# Designing a minibinder against an NlpC family hydrolase

The target is a cell wall-associated NlpC family hydrolase from Novosphingobium.

Target sequence: MTEVTMTGESLTGKNLAAAASRLAGTRFAPHGRDPATGLDCLGLLLAAMAACGERPALSAHYSVRRRGEADALATAMRLGLIDANGPVEPGDVLLVRCSPVHVHVLIALGGDRFVHAHAGLGKVVVGARDPDWPLLRHWRLSPSA

Starting binder: SKIVDLAFELLDEYDEFAEENKGKEVNEIHREFAKKVLARSPNYKDFSEKELKEVIDLVRGPQ

Folding the sequences together gives this model.
Amino acid sequence: MTEVTMTGESLTGKNLAAAASRLAGTRFAPHGRDPATGLDCLGLLLAAMAACGERPALSAHYSVRRRGEADALATAMRLGLIDANGPVEPGDVLLVRCSPVHVHVLIALGGDRFVHAHAGLGKVVVGARDPDWPLLRHWRLSPSA
Amino acid sequence: SKIVDLAFELLDEYDEFAEENKGKEVNEIHREFAKKVLARSPNYKDFSEKELKEVIDLVRGPQ
């Protein structure tokens, strides 16, 4: 019997990385939250978590005026992310400063590969972290209790 | 800088414009927003057109 199955997936770093990788090529849309119409960087993270069977409780939408590190931290805490130390692992979430007025979210795949929603290319892409984007925060899913 | 300061001021407007135009291709949204801002260049007396284009580039999104 050949079926597409989501059975057995849970929200782990490995599963989050795999889910995010499968979203590569998805259309970018400003404030996009739906893969069918487009994703932004937060939308990508939320869609990857949803593919792992999780529905994070976030308000109906975020304004782009919440582009600072403090707003990103509050969002990360609501999503169950905690500060991480040491080497980047699959499923880790990096917050970087990609311009004086924007922060950006990267999801690690391992091996210096990251998934992120690229506005300039109009889609979700995989690439190495840009060394000109200073790292602001390094997050990881909190362990299950 | 005045460029960064104005970019911060326009972020809310960009957010509203993008929401009003969701469903359009991202490049179309960006082009239309740029035209909207540039049409107001007389209101930005301390900015050249080149400087306004730099502001618009900063506002467009994570790059």

Every structure and binding effect here is a computer prediction, not a measurement.

## Trial 1

Q: Binder Leu38, in helix 2, has no lasting contact with the target. Is p.Leu38Lys likely to harm binding?

A: Yes, likely very harmful. The variant cannot be placed reliably on the target, so the starting design remains the reference, our best so far. Contacts do not explain this; perhaps leucine supports the binder's own fold.

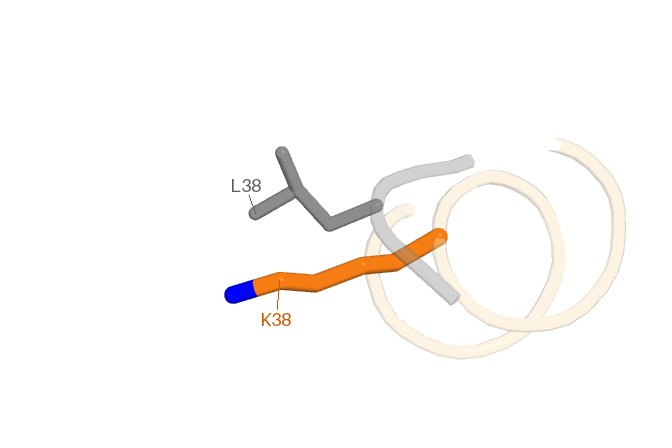
Overlay of p.Leu38Lys on the reference, with the old side chain gray and the new one orange; target residues, blue elsewhere, are too distant to draw. Only one of the repeated predictions is pictured each time, with dashes for its possible hydrogen bonds; the text follows the consensus of the predictions, so the two can differ.

## Trial 2

Q: Binder Pro62, in the C-terminal loop, rests against target Cys98 and His104. What happens to binding when the binder carries p.Pro62Met?

A: It probably deteriorates sharply, and no convincing complex emerges. In this sequence, the tail may depend on proline's rigid ring to hold its shape.

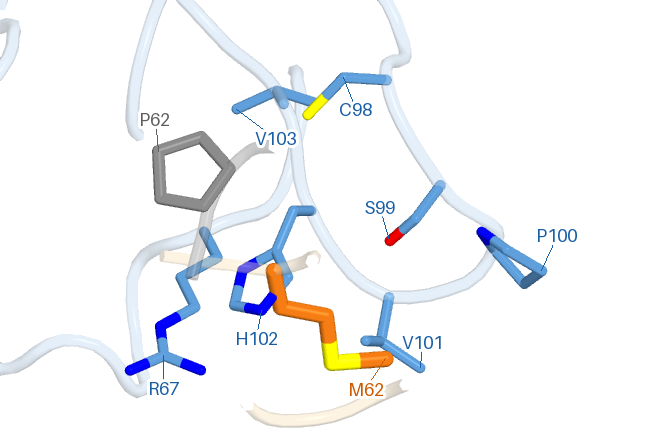
Overlay of p.Pro62Met on the reference, beside target Arg67 and Cys98 through Val103.

## Trial 3

Q: Binder Phe8, in helix 1, lies against target Val101. Would p.Phe8Leu compromise the binder's hold?

A: Unlikely; the hold probably stays about the same, and the reference stands. Leucine still meets target Val101, suggesting that this contact needs no aromatic ring.

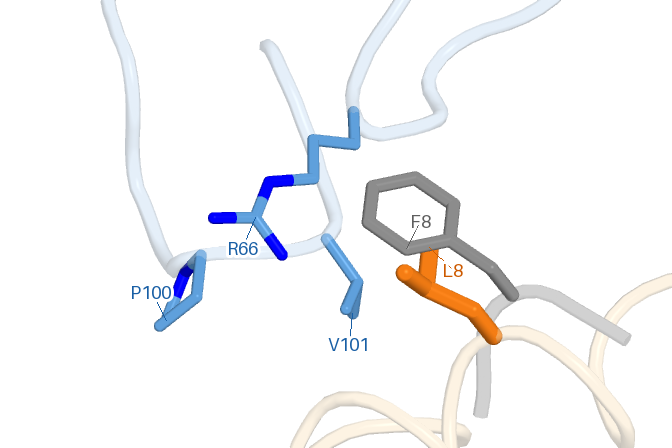
The p.Phe8Leu substitution with target Arg66, Pro100 and Val101.

## Trial 4

Q: In helix 1, binder Ala7 grazes target Val101, and binder Asp12 forms a salt bridge with target Arg65. Tighter or looser binding after p.Ala7Lys and p.Asp12Gly?

A: Much looser, by prediction, with no dependable bound arrangement. Lysine may crowd a nonpolar spot, and flexible glycine may destabilize the helix, but their effects cannot be separated.

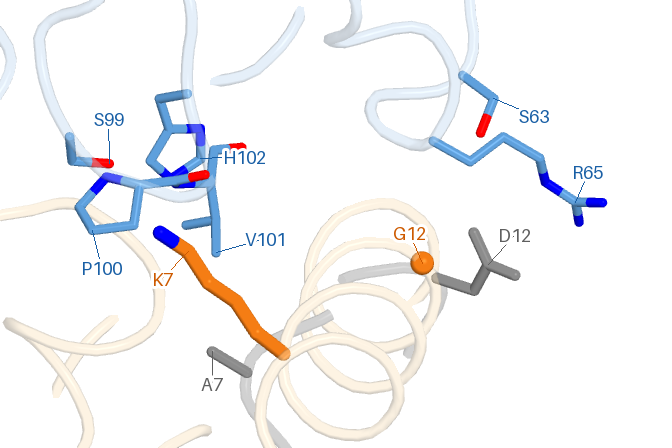
Overlay of p.Ala7Lys and p.Asp12Gly on the reference, near target Arg65, Pro100 and Val101.

## Trial 5

Q: Binder Phe8 contacts target Val101, while binder Gly61, in the tail, brushes target His102. Would swapping the reference for a variant with p.Phe8Glu and p.Gly61Gln improve our hit?

A: No, it is predicted to be a lateral change, so neither is kept. Binder Glu8 still meets target Val101, plausibly through its methylene groups. Binder Gln61 reaches target Ala119, and binder Pro62 gains target His102. Extra contacts need not mean a better design.

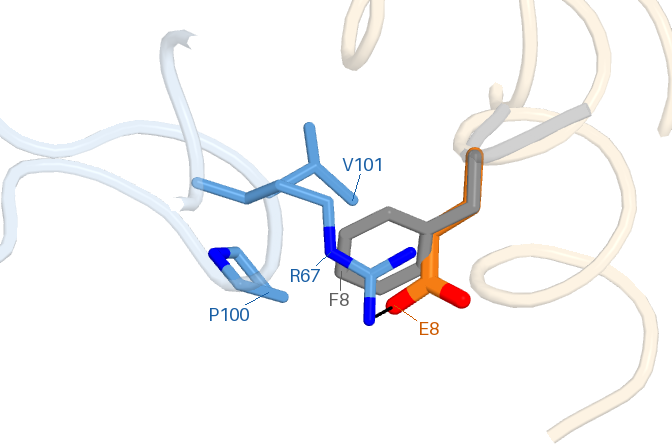
The p.Phe8Glu substitution with target Arg67, Pro100 and Val101.

## Trial 6

Q: Binder Asp12 pairs with target Arg65, while binder His30, in helix 2, has no regular target partner. Are p.Asp12Met and p.His30Tyr together likely to harm binding?

A: Yes, likely severely. The binder's placement becomes uncertain. Losing the negative charge at position 12 or adding bulk at position 30 could be responsible, and this pair cannot tell us which.

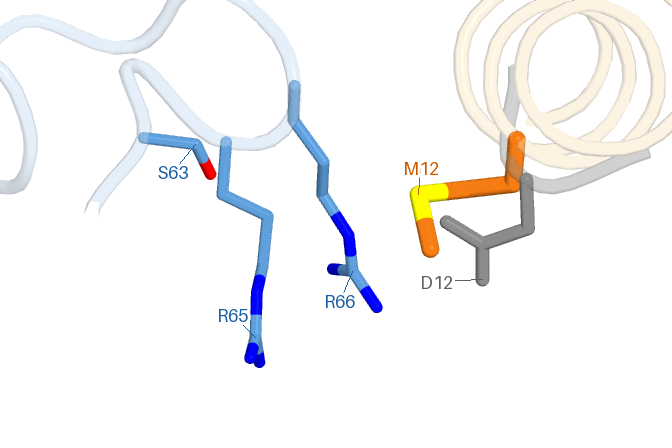
The p.Asp12Met substitution with target Ser63, Arg65 and Arg66.

## Trial 7

Q: Binder Tyr14, in helix 1, only skims target Pro30. What happens to binding with p.Tyr14Asp?

A: It probably deteriorates greatly, leaving no trustworthy model of the complex. So light a contact hardly explains the loss. The ring may help brace the binder's helices, whereas aspartate is short, charged and a poor helix former.

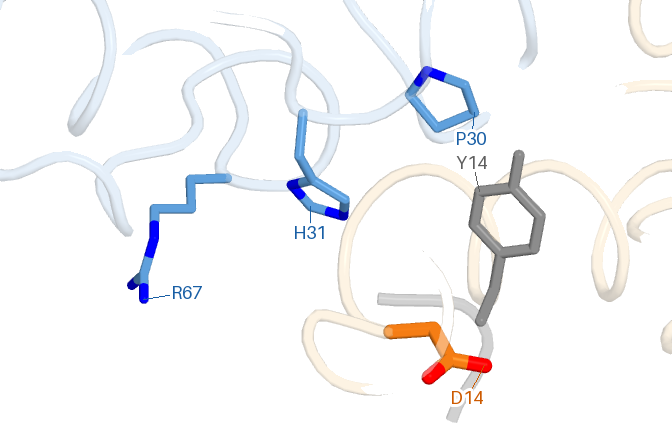
The p.Tyr14Asp substitution with target Pro30, His31 and Arg67.

## Trial 8

Q: Binder Asp12 makes its salt bridge to target Arg65. Would lengthening it by one carbon, with p.Asp12Glu, compromise the hold?

A: Unlikely; the predicted hold is much the same, and we keep the reference. Binder Glu12 has no persistent target contact, while binder Pro62 gains a backbone hydrogen bond with target Gly120. The salt bridge seems dispensable, unless the new bond offsets its loss.

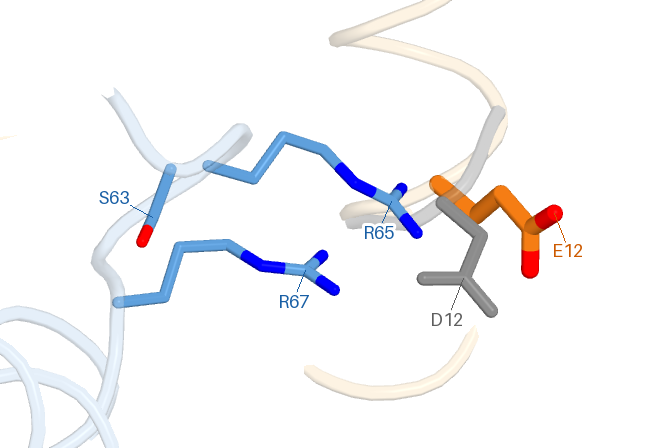
The p.Asp12Glu substitution with target Ser63, Arg65 and Arg67.

## Trial 9

Q: Binder Asn27, in helix 2, makes no sustained contact with the target. Tighter or looser binding after p.Asn27Phe?

A: Tighter, the prediction says, and this variant becomes the reference. Binder Phe27 settles against target Leu121 and Gly122. Binder Pro62 also gains contact with target Trp133 and a backbone hydrogen bond with target Gly120. The ring probably suits this patch because leucine offers a greasy surface and glycine leaves the backbone accessible.

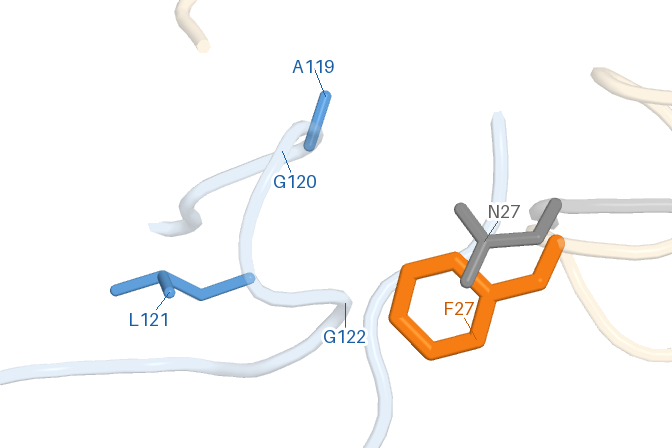
The p.Asn27Phe substitution with target Ala119, Gly120, Leu121 and Gly122.

## Trial 10

Q: Binder Phe27 covers target Leu121 and Gly122, and the binder's terminal Gln63 grazes target His118 and Gly120. Would adopting p.Phe27Thr with p.Gln63Lys improve our hit?

A: No, a predicted setback. Binder Thr27 loses the patch, while binder Lys63 keeps the same faint contacts. Packing also fades between binder Tyr14 and target Pro30, and between binder Pro62 and target His104. The missing ring is a plausible cause, though this trial does not isolate it.

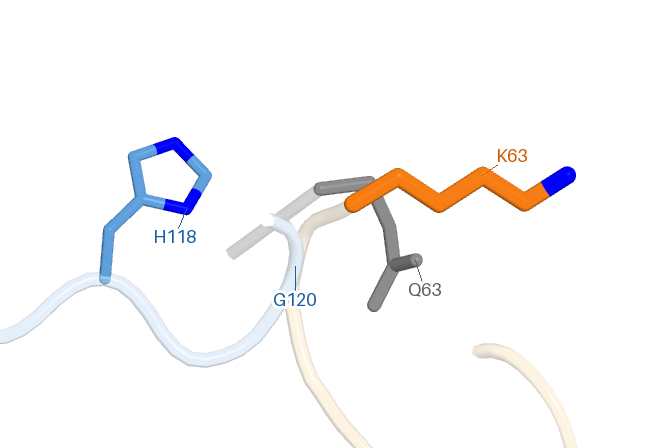
The p.Gln63Lys substitution with target His118 and Gly120.

## Trial 11

Q: Binder His30 now lightly touches target Pro30 and Ala119. Is p.His30Asn likely to be harmful to binding?

A: No, likely neutral, and the reference is unchanged. Asparagine makes no consistent target contact, and binder Pro62 no longer sits against target His104. These contacts apparently contribute little.

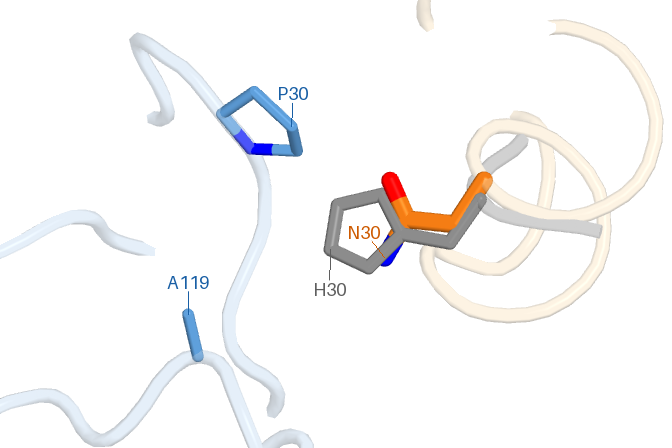
The p.His30Asn substitution with target Pro30 and Ala119.

## Trial 12

Q: Binder Val4, early in helix 1, nestles against target Pro100. What happens to binding when the binder carries p.Val4Phe?

A: Binding probably deteriorates. Phenylalanine still touches target Pro100 but finds no new partner. Compact valine may already fill the space, leaving a larger ring awkwardly placed.

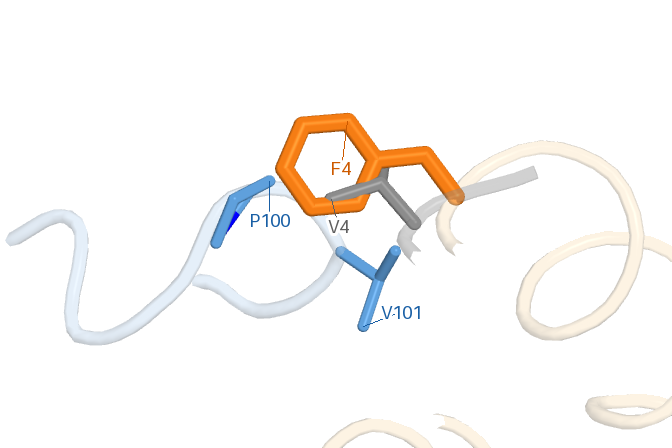
The p.Val4Phe substitution with target Pro100 and Val101.

## Trial 13

Q: Binder Val59, in helix 3, hydrogen-bonds through its backbone to target His102. Would p.Val59Arg compromise the hold?

A: Yes, likely compromising it badly, as no clear binding position is found. Arginine has the same backbone groups, but its long, charged side chain may upset the packing that positions them.

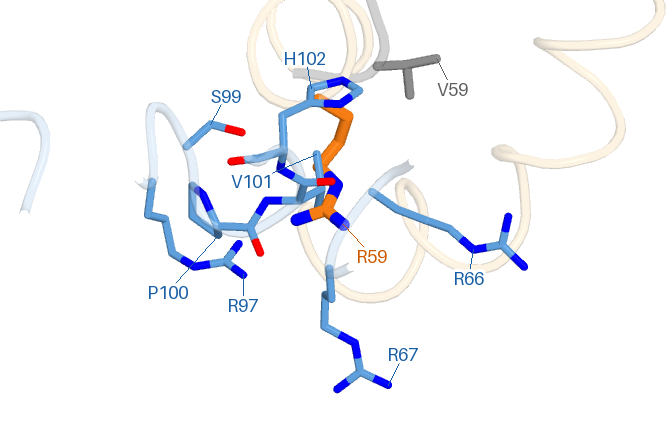
Overlay of p.Val59Arg on the reference, near target Arg66, Arg67, Arg97 and Ser99 through His102.

## Trial 14

Q: Binder Glu25, in the loop before helix 2, forms a salt bridge with target Arg27. Tighter or looser binding after p.Glu25Gln?

A: Looser, as modelled. Binder Gln25 only brushes target Arg27, binder Val26 loses target Pro30, and binder Pro62 loses target His104. Glutamine is similar in size but neutral, which suggests that negative charge helps here.

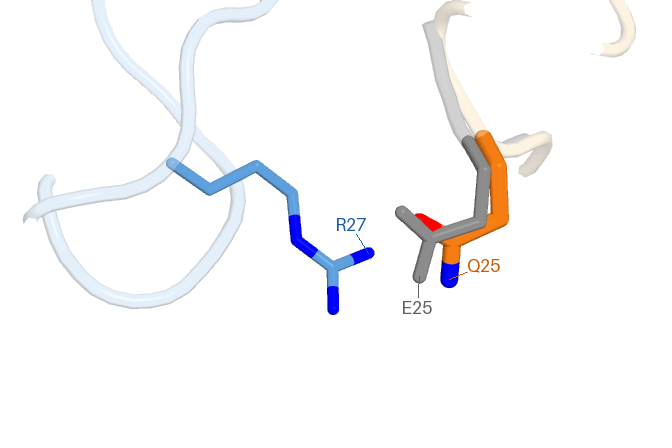
The p.Glu25Gln substitution with target Arg27.

## Trial 15

Q: Binder Phe27 lies across target Leu121 and Gly122. Would swapping the reference for the p.Phe27Lys variant improve our hit?

A: No, a setback is expected. Lysine finds no stable partner on the target. Asparagine, threonine and lysine all fail to engage this patch, so a broad hydrophobic side chain is probably what it favors.

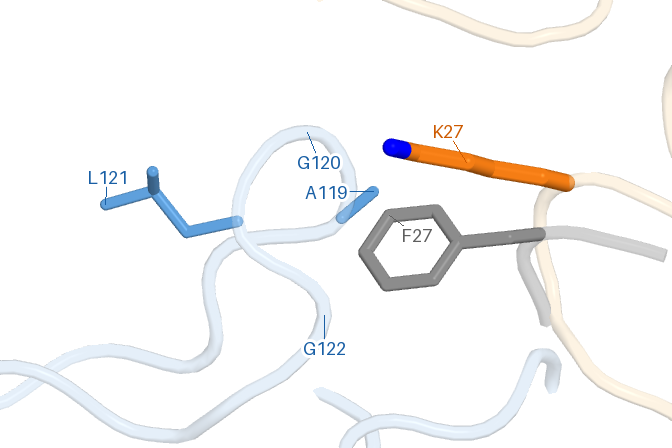
The p.Phe27Lys substitution with target Ala119 through Gly122.

## Trial 16

Q: Binder Glu25 pairs with target Arg27, and binder Arg60, in helix 3, skims target His102 and Ala119. Are p.Glu25Asp and p.Arg60Ala together likely to harm binding?

A: No, likely beneficial, and both join Phe27 in the reference. Neither new residue keeps a steady target contact, so contacts do not explain the gain. Aspartate may preserve a general attraction without the salt bridge, and alanine may remove unhelpful bulk or positive charge. Neither can be credited alone.

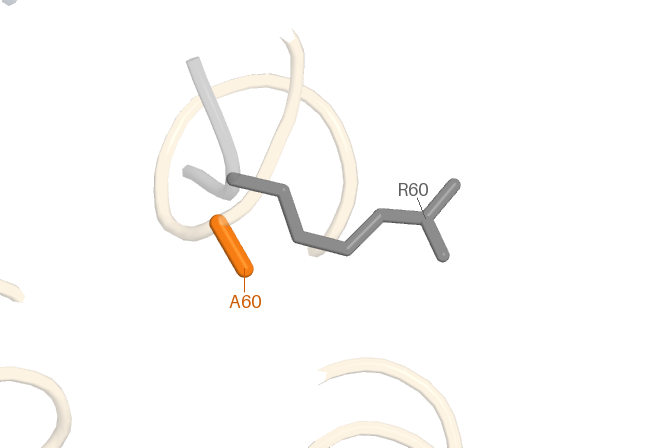
The p.Arg60Ala substitution, with no target residue near enough to draw.

## Trial 17

Q: Binder Tyr14 grazes target Pro30, and binder Ile29, in helix 2, presses against the same proline. What happens to binding with p.Tyr14Phe and p.Ile29Gln?

A: It probably deteriorates steeply. Binder Gln29 still meets target Pro30, but binder Phe14 only brushes target Arg65, and binder Phe27 loses target Leu121 and Gly122. Removing the hydroxyl or making position 29 polar may shift the helices enough to dislodge that ring.

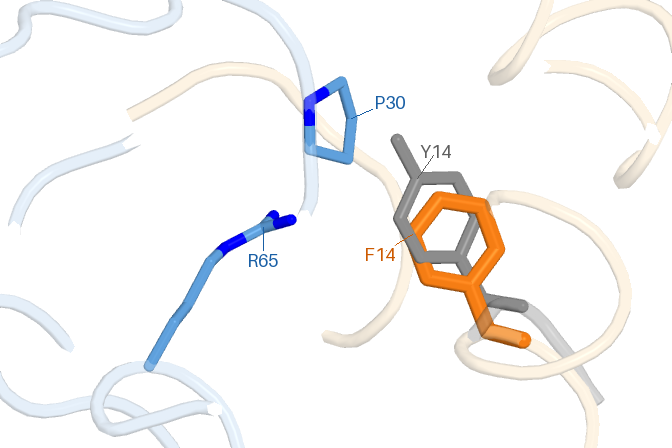
The p.Tyr14Phe substitution with target Pro30 and Arg65.

## Trial 18

Q: Binder Val4 rests on target Pro100. Would p.Val4Trp compromise the binder's hold?

A: Yes, likely compromising it, although tryptophan spreads across target Ser99, Pro100 and Val101. As with phenylalanine, the added bulk may keep helix 1 from seating comfortably.

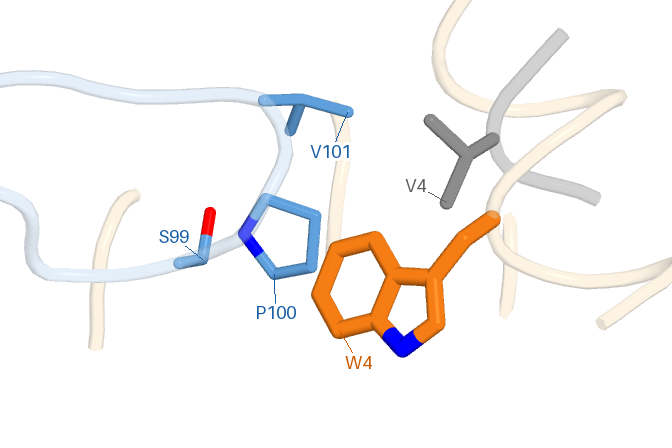
The p.Val4Trp substitution with target Ser99, Pro100 and Val101.

## Trial 19

Q: Binder Pro62 now makes only glancing contact with target Cys98, His118, Ala119 and Gly120. Tighter or looser binding after p.Pro62Met?

A: Tighter, by prediction, and the substitution is kept. Binder Met62 leans on target Ala119, and binder Leu58 gains packing against target Val101. The same substitution fares very poorly in trial 2. The intervening changes may have repositioned the tail so that a flexible hydrophobic side chain becomes useful.

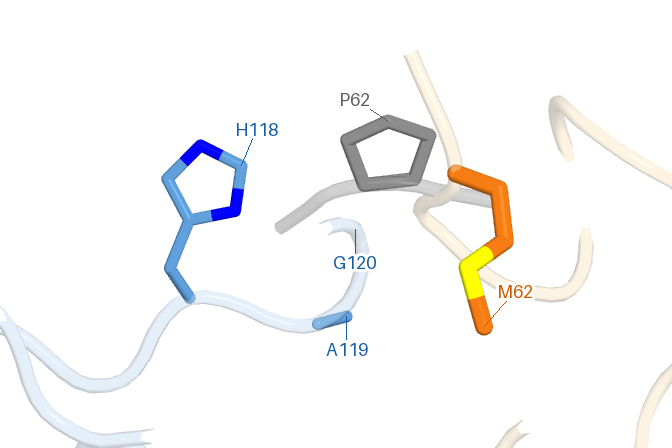
The p.Pro62Met substitution with target His118, Ala119 and Gly120.

## What the target asks of a binder

The best design carries p.Glu25Asp, p.Asn27Phe, p.Arg60Ala and p.Pro62Met. It is predicted to bind far better than the start, with a confidently modelled interface.

Final binder: SKIVDLAFELLDEYDEFAEENKGKDVFEIHREFAKKVLARSPNYKDFSEKELKEVIDLVAGMQ

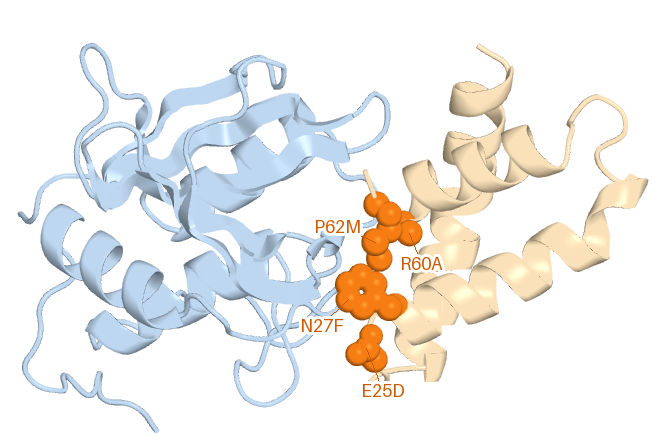
The final complex, with the target pale blue, the binder pale orange and side chains that differ from the start as orange spheres.

The predictions favor mostly nonpolar packing on three target patches. At target Pro100 to His102, binder Val4, Phe8, Leu11 and Leu58 supply the packing, while the backbones of binder Leu58 and Val59 provide hydrogen bonds. Position 4 does best with compact valine, whereas position 8 is tolerant.

Around target Phe28 and Pro30 sit binder Tyr14, Ala18 and Val26, with binder Asp15 bonding to target His31 and Arg67. An acidic residue seems preferred at binder position 25, even without a salt bridge.

At target Ala119 to Gly122, the predictions favor an aromatic ring at binder position 27 and, with the other retained substitutions present, methionine at 62.

They argue against large rings at binder position 4, polar residues at 27, aspartate at 14, and positive charges replacing Leu38 or Val59.